Engineer: The target is a DUF2294 family protein from an Actinomycetota bacterium: MPTDQVHLRGGELNAALASAVVGIYRTHLGRGPSSACTLHNDDVVTVVMREVMTNAERSLAISGSGPDVSNMRRLFQDTMETDFRVAVERLTDRKVVAFISGNSVNPDVAVETFILDAAL

The starting antibody Fv, numbered sequentially along each chain, is: VH: EVQLQESGPGLVKPSETLSLTCTVSGDSISDSILNWIRQPPGRALEWMGYITRRGNTEYSLSLRSRITISRDTSKNQYSLRLSSVTAADTAMYYCALSEDYQYYLAYWGQGTTVTVSS VL: DIVLTQSPSSLSASVGDRVTITCRASESLILALEDQLHWFQQKPGKAPKLLIYLADKLQSGVPSRFSGSGSGTDFTLTISSLQPEDFATYYCQQDRYIPFTFGQGTKLEIK

Co-folded model of the target and the binder:
């Protein structure tokens, strides 16, 4: 028996998830990453974004303030949570049961990970 | 060429349960997201709730304690139940289908009038 | 709940007129760079018909004299040259937040 189908699947779903997350970044922060990709397996969705820092943030990171940049980014990501949940739940037809954000300053990478209530 | 048709009793007594069926047919995706909307006579439209393909539901907060939207054993039929009705529930009732994951209401049924009266 | 306030509540116009109807939302309707605001036309005794989705996108089969504009909280529906079949009630509707809500409507009548 086939499992429940989401109208978007595979690469189309991954592209839509990446686009939504990037769009939310741009809506909230006025800018987004230079690139993003989506990975998913079972009930886990991760959007990986590269080159997310401003020149000012890079300057802070080079001068040894990388942890401060990461902490500020985490606070901003928390303000986006409601929008992320709406977009991801609409695209996947699953509930988001956990939301986890991560940041690296060197290399310049951010991740948004969503744990769903059912496998994709 | 998606087609939606509402059906059910036109008259319901106060305190009873209003039950309607929406039948969806046509040659495109017909079971993505099914919404119920009502319109009291001479008044604005009111969204009541939706059910998704996987059975996830959302309801208007004002109706949440009295409303159930469900899918019948057939994938082509949906049901609305609204319990403990009063005269305020007199309205034209529509079902409407949103295209896939984009929630705008692209296809509408013709509507069915329900009157709540003794 | 998000309140959508339409202006005017009613208006009279003649065939050939340019008509504008506004919708103001109590909060921004942007999600991921898209405005979650839609416009409908309803004639007496008929179901609503989608005209414009996502603020400015014309639904298939809708005449090009209809257009939408605006972003965030302020939106406009424009009919560039009114036709006899355009006399109806117009609603804006948002699906950014649950519950989805409609404006109170704008009745467009023959002058």
């Amino acid at each position: 028996m086939p499992t429940d189908q989401v109208h978007l699947r595979g690469g189309e779903l991954n592209a839509a998830l990446a686009s939504a997350v990037v769009g939310i970044y741009r809506t909230h922060l006025g800018r987004g990453p230079s690139s993003a990709c989506t990975l998913h397996n079972d009930d886990v969705v991760t959007v990986v974004m590269r080159e997310v820092m401003t020149n000012a943030e890079r300057s802070l990171a080079i001068s040894g303030s990388g942890p401060d940049v990461s902490n500020m980014r985490r606070l901003f990501q928390d303000t986006m949570e409601t929008d992320f949940r709406v977009a991801v739940e609409r695209l996947t037809d699953r509930k988001v049961v956990a939301f986890i954000s991560g940041n690296s300053v060197n290399p310049d990478v951010a991740v948004e990970t969503f744990i769903l209530d059912a496998a994709l | 060429e998606v087609q939606l048709q509402e059906s059910g009793p036109g008259l319901v007594k106060p305190s009873e349960t209003l039950s309607l069926t929406c039948t969806v047919s046509g040659d495109s995706i017909s079971d993505s997201i099914l919404n119920w909307i009502r319109q009291p006579p001479g008044r604005a439209l009111e969204w009541m709730g939706y059910i998704t393909r996987r059975g996830n539901t959302e309801y208007s907060l004002s109706l949440r304690s009295r409303i159930t939207i469900s899918r019948d054993t057939s994938k082509n039929q949906y049901s609305l139940r609204l319990s403990s009705v009063t005269a305020a529930d007199t309205a034209m009732y529509y079902c409407a289908l949103s295209e896939d994951y984009q929630y705008y209401l692209a296809y509408w049924g013709q509507g069915t009038t329900v009157t709540v009266s003794s | 709940d998000i309140v959508l306030t339409q202006s005017p509540s009613s208006l009279s116009a003649s065939v050939g007129d340019r008509v504008t109807i506004t919708c103001r939302a109590s909060e921004s309707l942007i999600l991921a760079l898209e405005d979650q605001l839609h416009w409908f036309q309803q004639k007496p005794g008929k179901a609503p018909k989608l005209l414009i989705y996502l603020a400015d996108k014309l639904q298939s089969g809708v005449p090009s004299r209809f257009s939408g504009s605006g972003s965030g909280t302020d939106f406009t529906l424009t009919i560039s040259s009114l036709q006899p079949e355009d006399f109806a009630t117009y609603y804006c509707q948002q699906d950014r937040y649950i519950p989805f809500t409609f404006g109170q409507g704008t009745k467009l009548e023959i002058k």

Analyst: Every structure and binding outcome here is computed, and none is measured.

Engineer: What happens with tryptophan in place of VH Tyr101, methionine in place of VL Leu33 and threonine in place of VL Asp95?

Analyst: The modelled interface improves, and all three carry forward. In CDR-H3, VH Tyr101 lies against target Leu8 and Leu91. Tryptophan leaves Leu8, covers Ala20, Ala87, Arg90 and Leu91, and adds a backbone hydrogen bond to Arg90. The larger ring plausibly suits this mostly nonpolar helical surface, though it cannot take sole credit. The VL substitutions preserve their contacts, including backbone hydrogen bonds from Met33 to target Thr27 and from Thr95 to target Arg90.

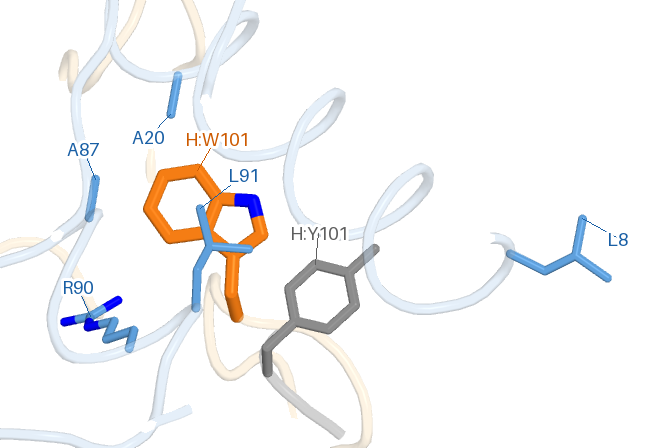
Tryptophan in place of VH Tyr101 near target Leu8, Ala20, Ala87, Arg90 and Leu91, with the old side chain gray, the new orange and the target blue. Each close-up shows one of several predicted models, with close polar atoms joined by dashes; a bond that most other predictions lack is treated as absent in the text.

Engineer: And tryptophan in place of VL Gln36, with tyrosine in place of VL Arg96?

Analyst: That is a far poorer predicted binder. In the parent, VL Gln36 grazes target Arg90, and VL Arg96 forms a salt bridge with target Asp83. Tyrosine cannot supply that charge, which may matter, but the variant has no reliable placement to inspect.

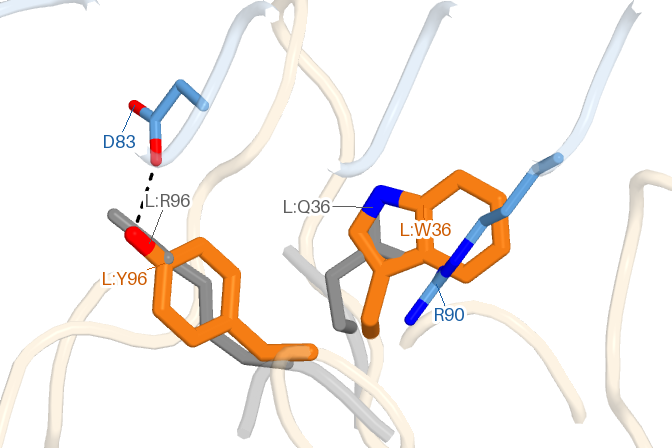
Tyrosine in place of VL Arg96 and tryptophan in place of VL Gln36, with target Asp83 and Arg90.

Engineer: In CDR-H2, what about tryptophan in place of VH Arg54 and threonine in place of VH Glu58?

Analyst: The pair is predicted to be severely damaging. VH Arg54 hydrogen-bonds to target Asp93 and rests against Arg94 despite their like charges, while VH Glu58 pairs with target Lys95. Threonine forfeits that salt bridge, but with the binding mode uncertain, the cause stays open.

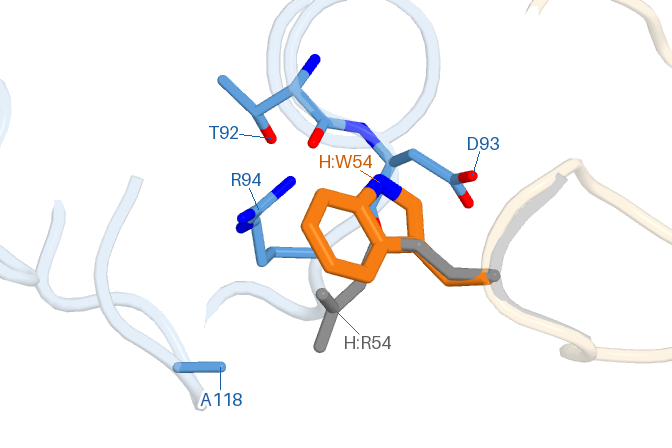
Tryptophan in place of VH Arg54, overlaid on the parent's pose beside target Asp93 and Arg94.

Engineer: Suppose we have phenylalanine in place of VH Arg54, serine in place of VL Leu31 and leucine in place of VL Phe100?

Analyst: The result is far inferior by the score, with no dependable docking. The parent's VL Leu31 lies against target Ile24 and Asp83, and VL Phe100 brushes Arg90. Small, polar serine would offer less packing surface, though its effect is inseparable from the other two.

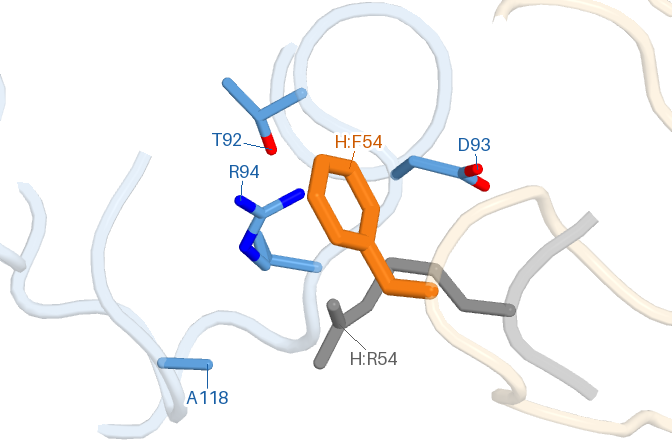
Phenylalanine in place of VH Arg54, near target Asp93, Arg94 and Ala118.

Engineer: How does arginine in place of VL Leu31 fare alongside isoleucine in place of VL Phe100?

Analyst: It is predicted to diminish binding sharply, and the orientation is again unresolved. Arginine might seem suited to target Asp83, but it replaces a nonpolar contact with Ile24. This round and the previous one both alter the same two VL residues, so either could be the sensitive one.

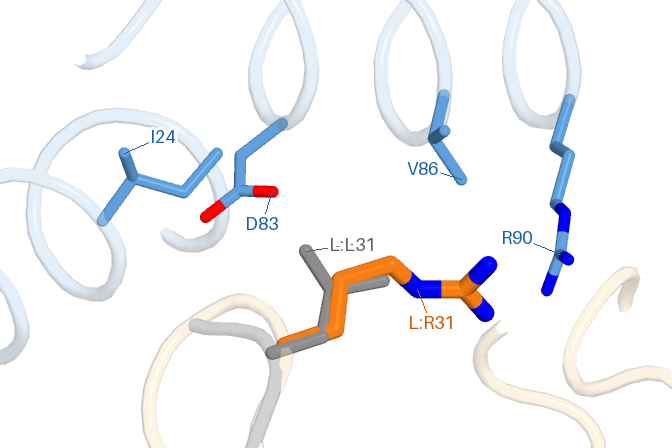
Arginine in place of VL Leu31, overlaid on the parent's pose near target Ile24, Asp83 and Arg90.

Engineer: What of asparagine in place of VH Asp31 and histidine in place of VH Gln102?

Analyst: This is a better predicted binder and becomes the parent. VH position 31 loses a negative charge but has no consistent target contact either way, and VH position 102 still only skims target Arg90. The contacts do not explain the gain.

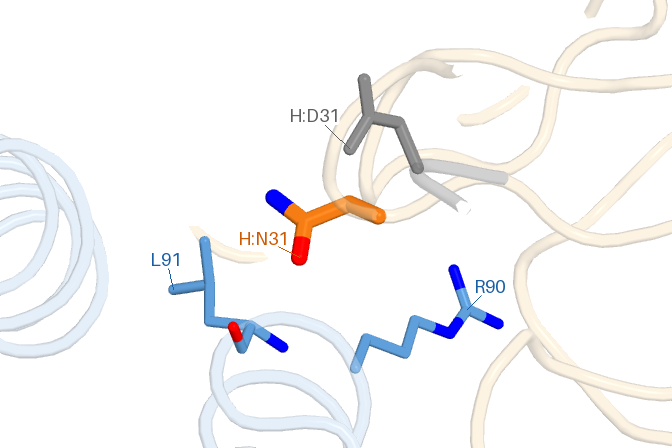
Asparagine in place of VH Asp31 near target Arg90 and Leu91, with the old binder overlaid on the new pose.

Engineer: Take tyrosine in place of VH Trp101, isoleucine in place of VH Tyr103 and tyrosine in place of VL Ala32.

Analyst: The modelled interface deteriorates badly, and the antibody shifts. VL Ala32 sits against target Ala20 and Gly23, but tyrosine there occupies the patch VH Trp101 held, while VH Tyr101 retreats to Leu8 and Leu91. VH Ile103 still meets target Arg90. VL Leu31 and Met33 lose packing, suggesting that CDR-L1 cannot house the ring without moving.

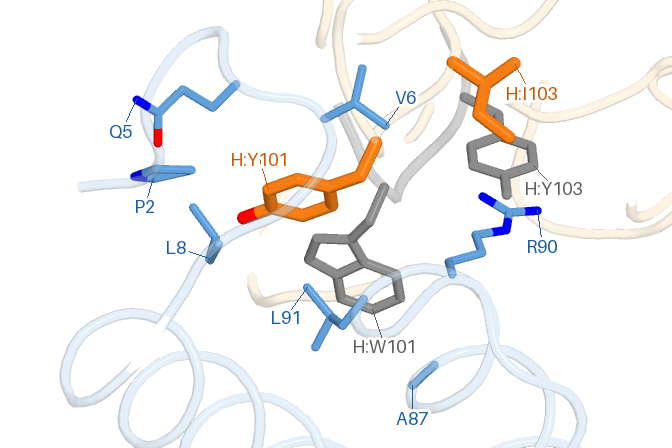
Tyrosine in place of VH Trp101 and isoleucine in place of VH Tyr103, with target Leu8, Ala87, Arg90 and Leu91.

Engineer: And aspartate in place of VH Asn56, with tryptophan in place of VL Phe100?

Analyst: By the score it is greatly inferior, and no trustworthy complex emerges. VH Asn56 hydrogen-bonds to both the side chain and backbone of target Asp93. Aspartate lacks the donor group and would bring like charges together, a plausible cause, although added bulk near target Arg90 could also contribute.

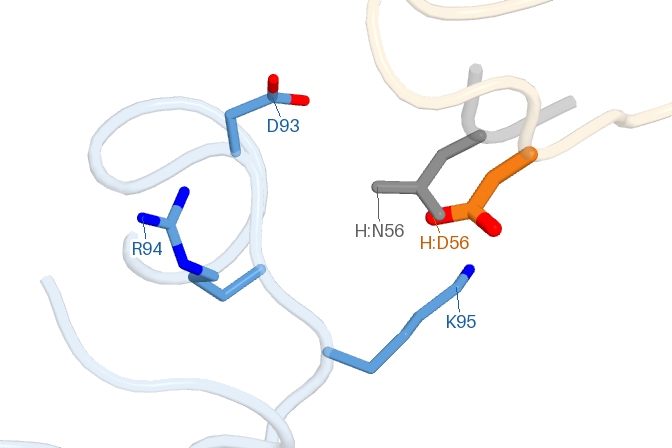
Aspartate in place of VH Asn56, with target Asp93, Arg94 and Lys95.

Engineer: What follows from histidine in place of VH Arg54, glutamate in place of VH Asn56 and histidine in place of VL Ile30?

Analyst: Predicted binding falls steeply, leaving no credible arrangement. Glutamate would again put an acid beside target Asp93. However, VH Arg54's bonds to that residue and VL Ile30's packing against target Thr27 are also at stake.

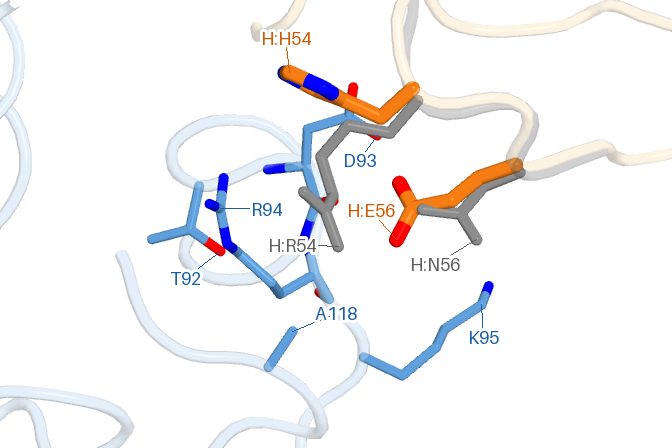
Histidine in place of VH Arg54 and glutamate in place of VH Asn56, overlaid on the parent's pose by target Asp93, Arg94 and Lys95.

Engineer: How about leucine in place of VL Gln36 and lysine in place of VL Tyr97?

Analyst: These are predicted to be advantageous, and both enter the parent. VL Leu36 grazes target Arg90 as glutamine does, and neither residue at VL position 97 holds a lasting contact. The benefit may be indirect, perhaps through loop shape.

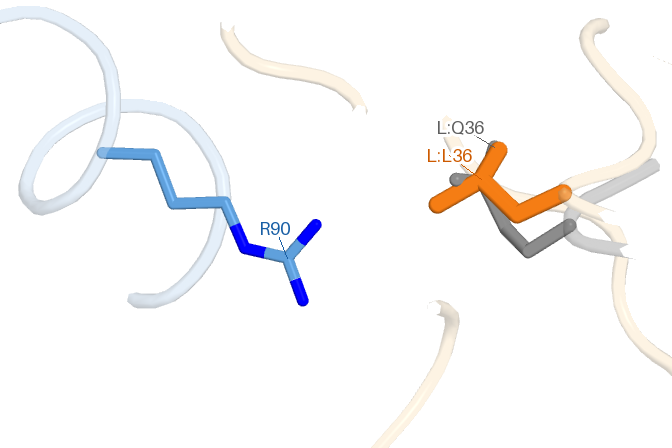
Leucine in place of VL Gln36, near target Arg90.

Engineer: What comes of leucine in place of VH Ser30 and tyrosine in place of VH Thr52?

Analyst: That gives a poorer predicted binder. VH position 30 loses its light contact with target residues 5 to 7. VH Tyr52 still touches target Asp93 but drops threonine's hydrogen bond, and VH Asn56 loses both its bonds there. VH Arg53 gains packing on Asp93, yet the ring probably disrupts a network built for short polar groups.

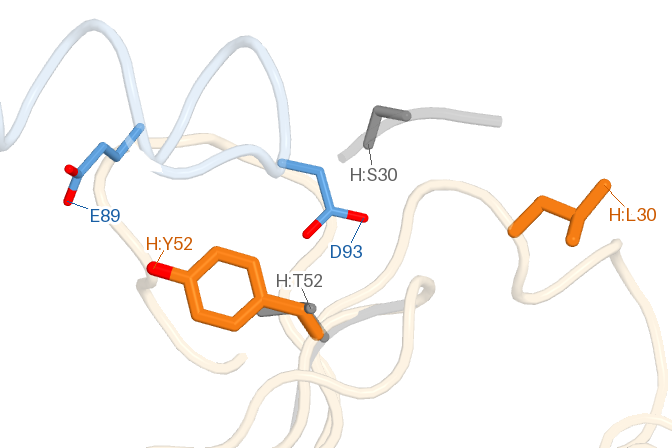
Leucine in place of VH Ser30 and tyrosine in place of VH Thr52 near target Glu89 and Asp93, with the old binder overlaid on the new pose.

Engineer: And leucine in place of VH Ile29, with tyrosine in place of VH Arg54?

Analyst: They are predicted to be tolerated, scoring about level, so the parent stays. VH position 29 remains without a stable contact. VH Tyr54 loses arginine's bond to the target Asp93 backbone but keeps the one from its own backbone, removes the like-charge pairing with Arg94 and reaches Ala118. VH Arg53 adds a backbone bond to Asp93. These changes may cancel, and arginine appears dispensable here.

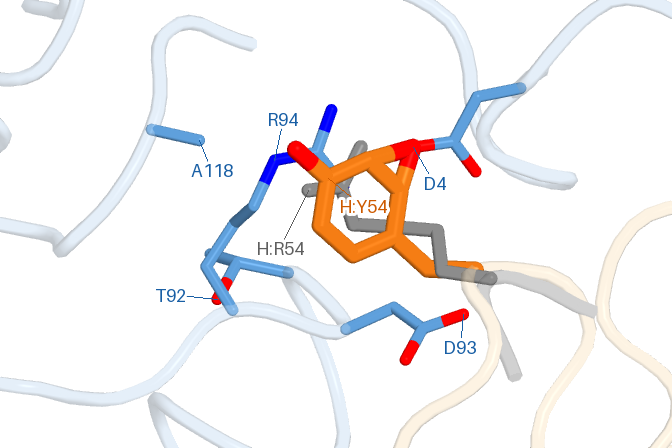
Tyrosine in place of VH Arg54, beside target Asp93, Arg94 and Ala118.

Engineer: Consider tyrosine in place of VH Trp101 and tryptophan in place of VH Tyr103.

Analyst: The modelled interface deteriorates. VH Tyr101 retains target Ala87, Arg90 and Leu91, including the backbone bond, but misses Ala20. VH Trp103 simply takes over the packing against Arg90, and VL Ile30 loses target Thr27. The smaller ring's shorter reach may be part of the cost.

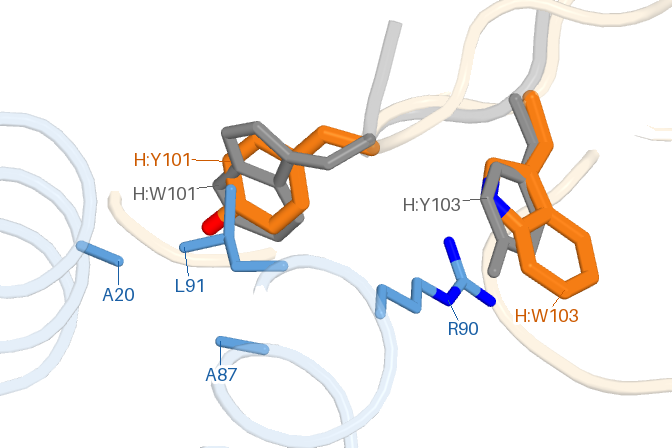
Tyrosine in place of VH Trp101 and tryptophan in place of VH Tyr103, with target Ala20, Ala87, Arg90 and Leu91.

Engineer: What about threonine in place of VH Asn31, leucine in place of VH Asn56 and valine in place of VL Ala32?

Analyst: This is a much poorer predicted binder, and it sits differently. In the current parent, VH Asn31 hydrogen-bonds to the target Leu91 backbone, whereas threonine only brushes Val6. VH Leu56 trades its bonds to target Asp93 for packing against Arg94 and Lys95. VL Val32 loses target Gly23, and VH Trp101 loses Ala20 and its bond to Arg90. Lost polar anchors and crowding could both contribute.

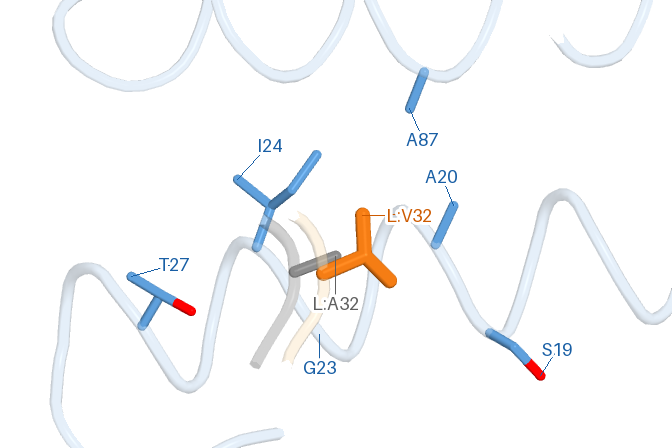
Valine in place of VL Ala32, near target Ala20, Gly23 and Ile24.

Engineer: And tyrosine in place of VH Glu58, with alanine in place of VH Trp101?

Analyst: They are predicted to diminish binding greatly. The salt bridge to target Lys95 disappears, and alanine scarcely reaches Arg90 and Leu91, leaving tryptophan's patch largely uncovered. The antibody moves and VL Phe100 settles against target Arg90, apparently too little compensation.

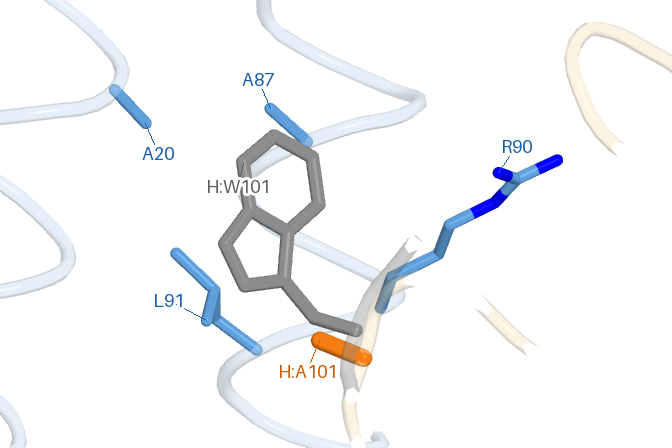
Alanine in place of VH Trp101, with target Ala20, Ala87, Arg90 and Leu91.

Engineer: Which design comes out best overall?

Analyst: The parent from round ten, a far better predicted binder than the start, with a confidently modelled interface. It carries VH Asn31, Trp101 and His102, and VL Met33, Leu36, Thr95 and Lys97: VH: EVQLQESGPGLVKPSETLSLTCTVSGDSISNSILNWIRQPPGRALEWMGYITRRGNTEYSLSLRSRITISRDTSKNQYSLRLSSVTAADTAMYYCALSEDWHYYLAYWGQGTTVTVSS VL: DIVLTQSPSSLSASVGDRVTITCRASESLILAMEDLLHWFQQKPGKAPKLLIYLADKLQSGVPSRFSGSGSGTDFTLTISSLQPEDFATYYCQQTRKIPFTFGQGTKLEIK

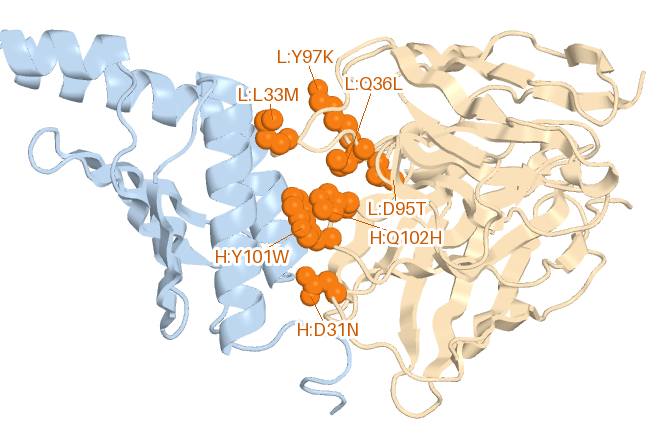
The final complex, with the target pale blue, the binder pale orange and side chains differing from the start as orange spheres.

Engineer: What does this target want from a binder?

Analyst: The predictions favor a large aromatic at VH 101, spanning target Ala20, Ala87, Arg90 and Leu91. They favor short, neutral hydrogen-bonding side chains at VH 52 and 56 for target Asp93, and complementary charges at VH 58 for Lys95 and VL 96 for Asp83. VH 54 accepts arginine or tyrosine. Along the target helix from Ala20 to Thr27, they favor nonpolar CDR-L1 residues, with a small one at VL 32.

They disfavor acids at VH 56, bulk at VH 52 or VL 32, shrinking VH 101 and removing either salt bridge. Every variant replacing VL Phe100 also scores far lower. Since substitutions always come in groups, each preference remains an inference.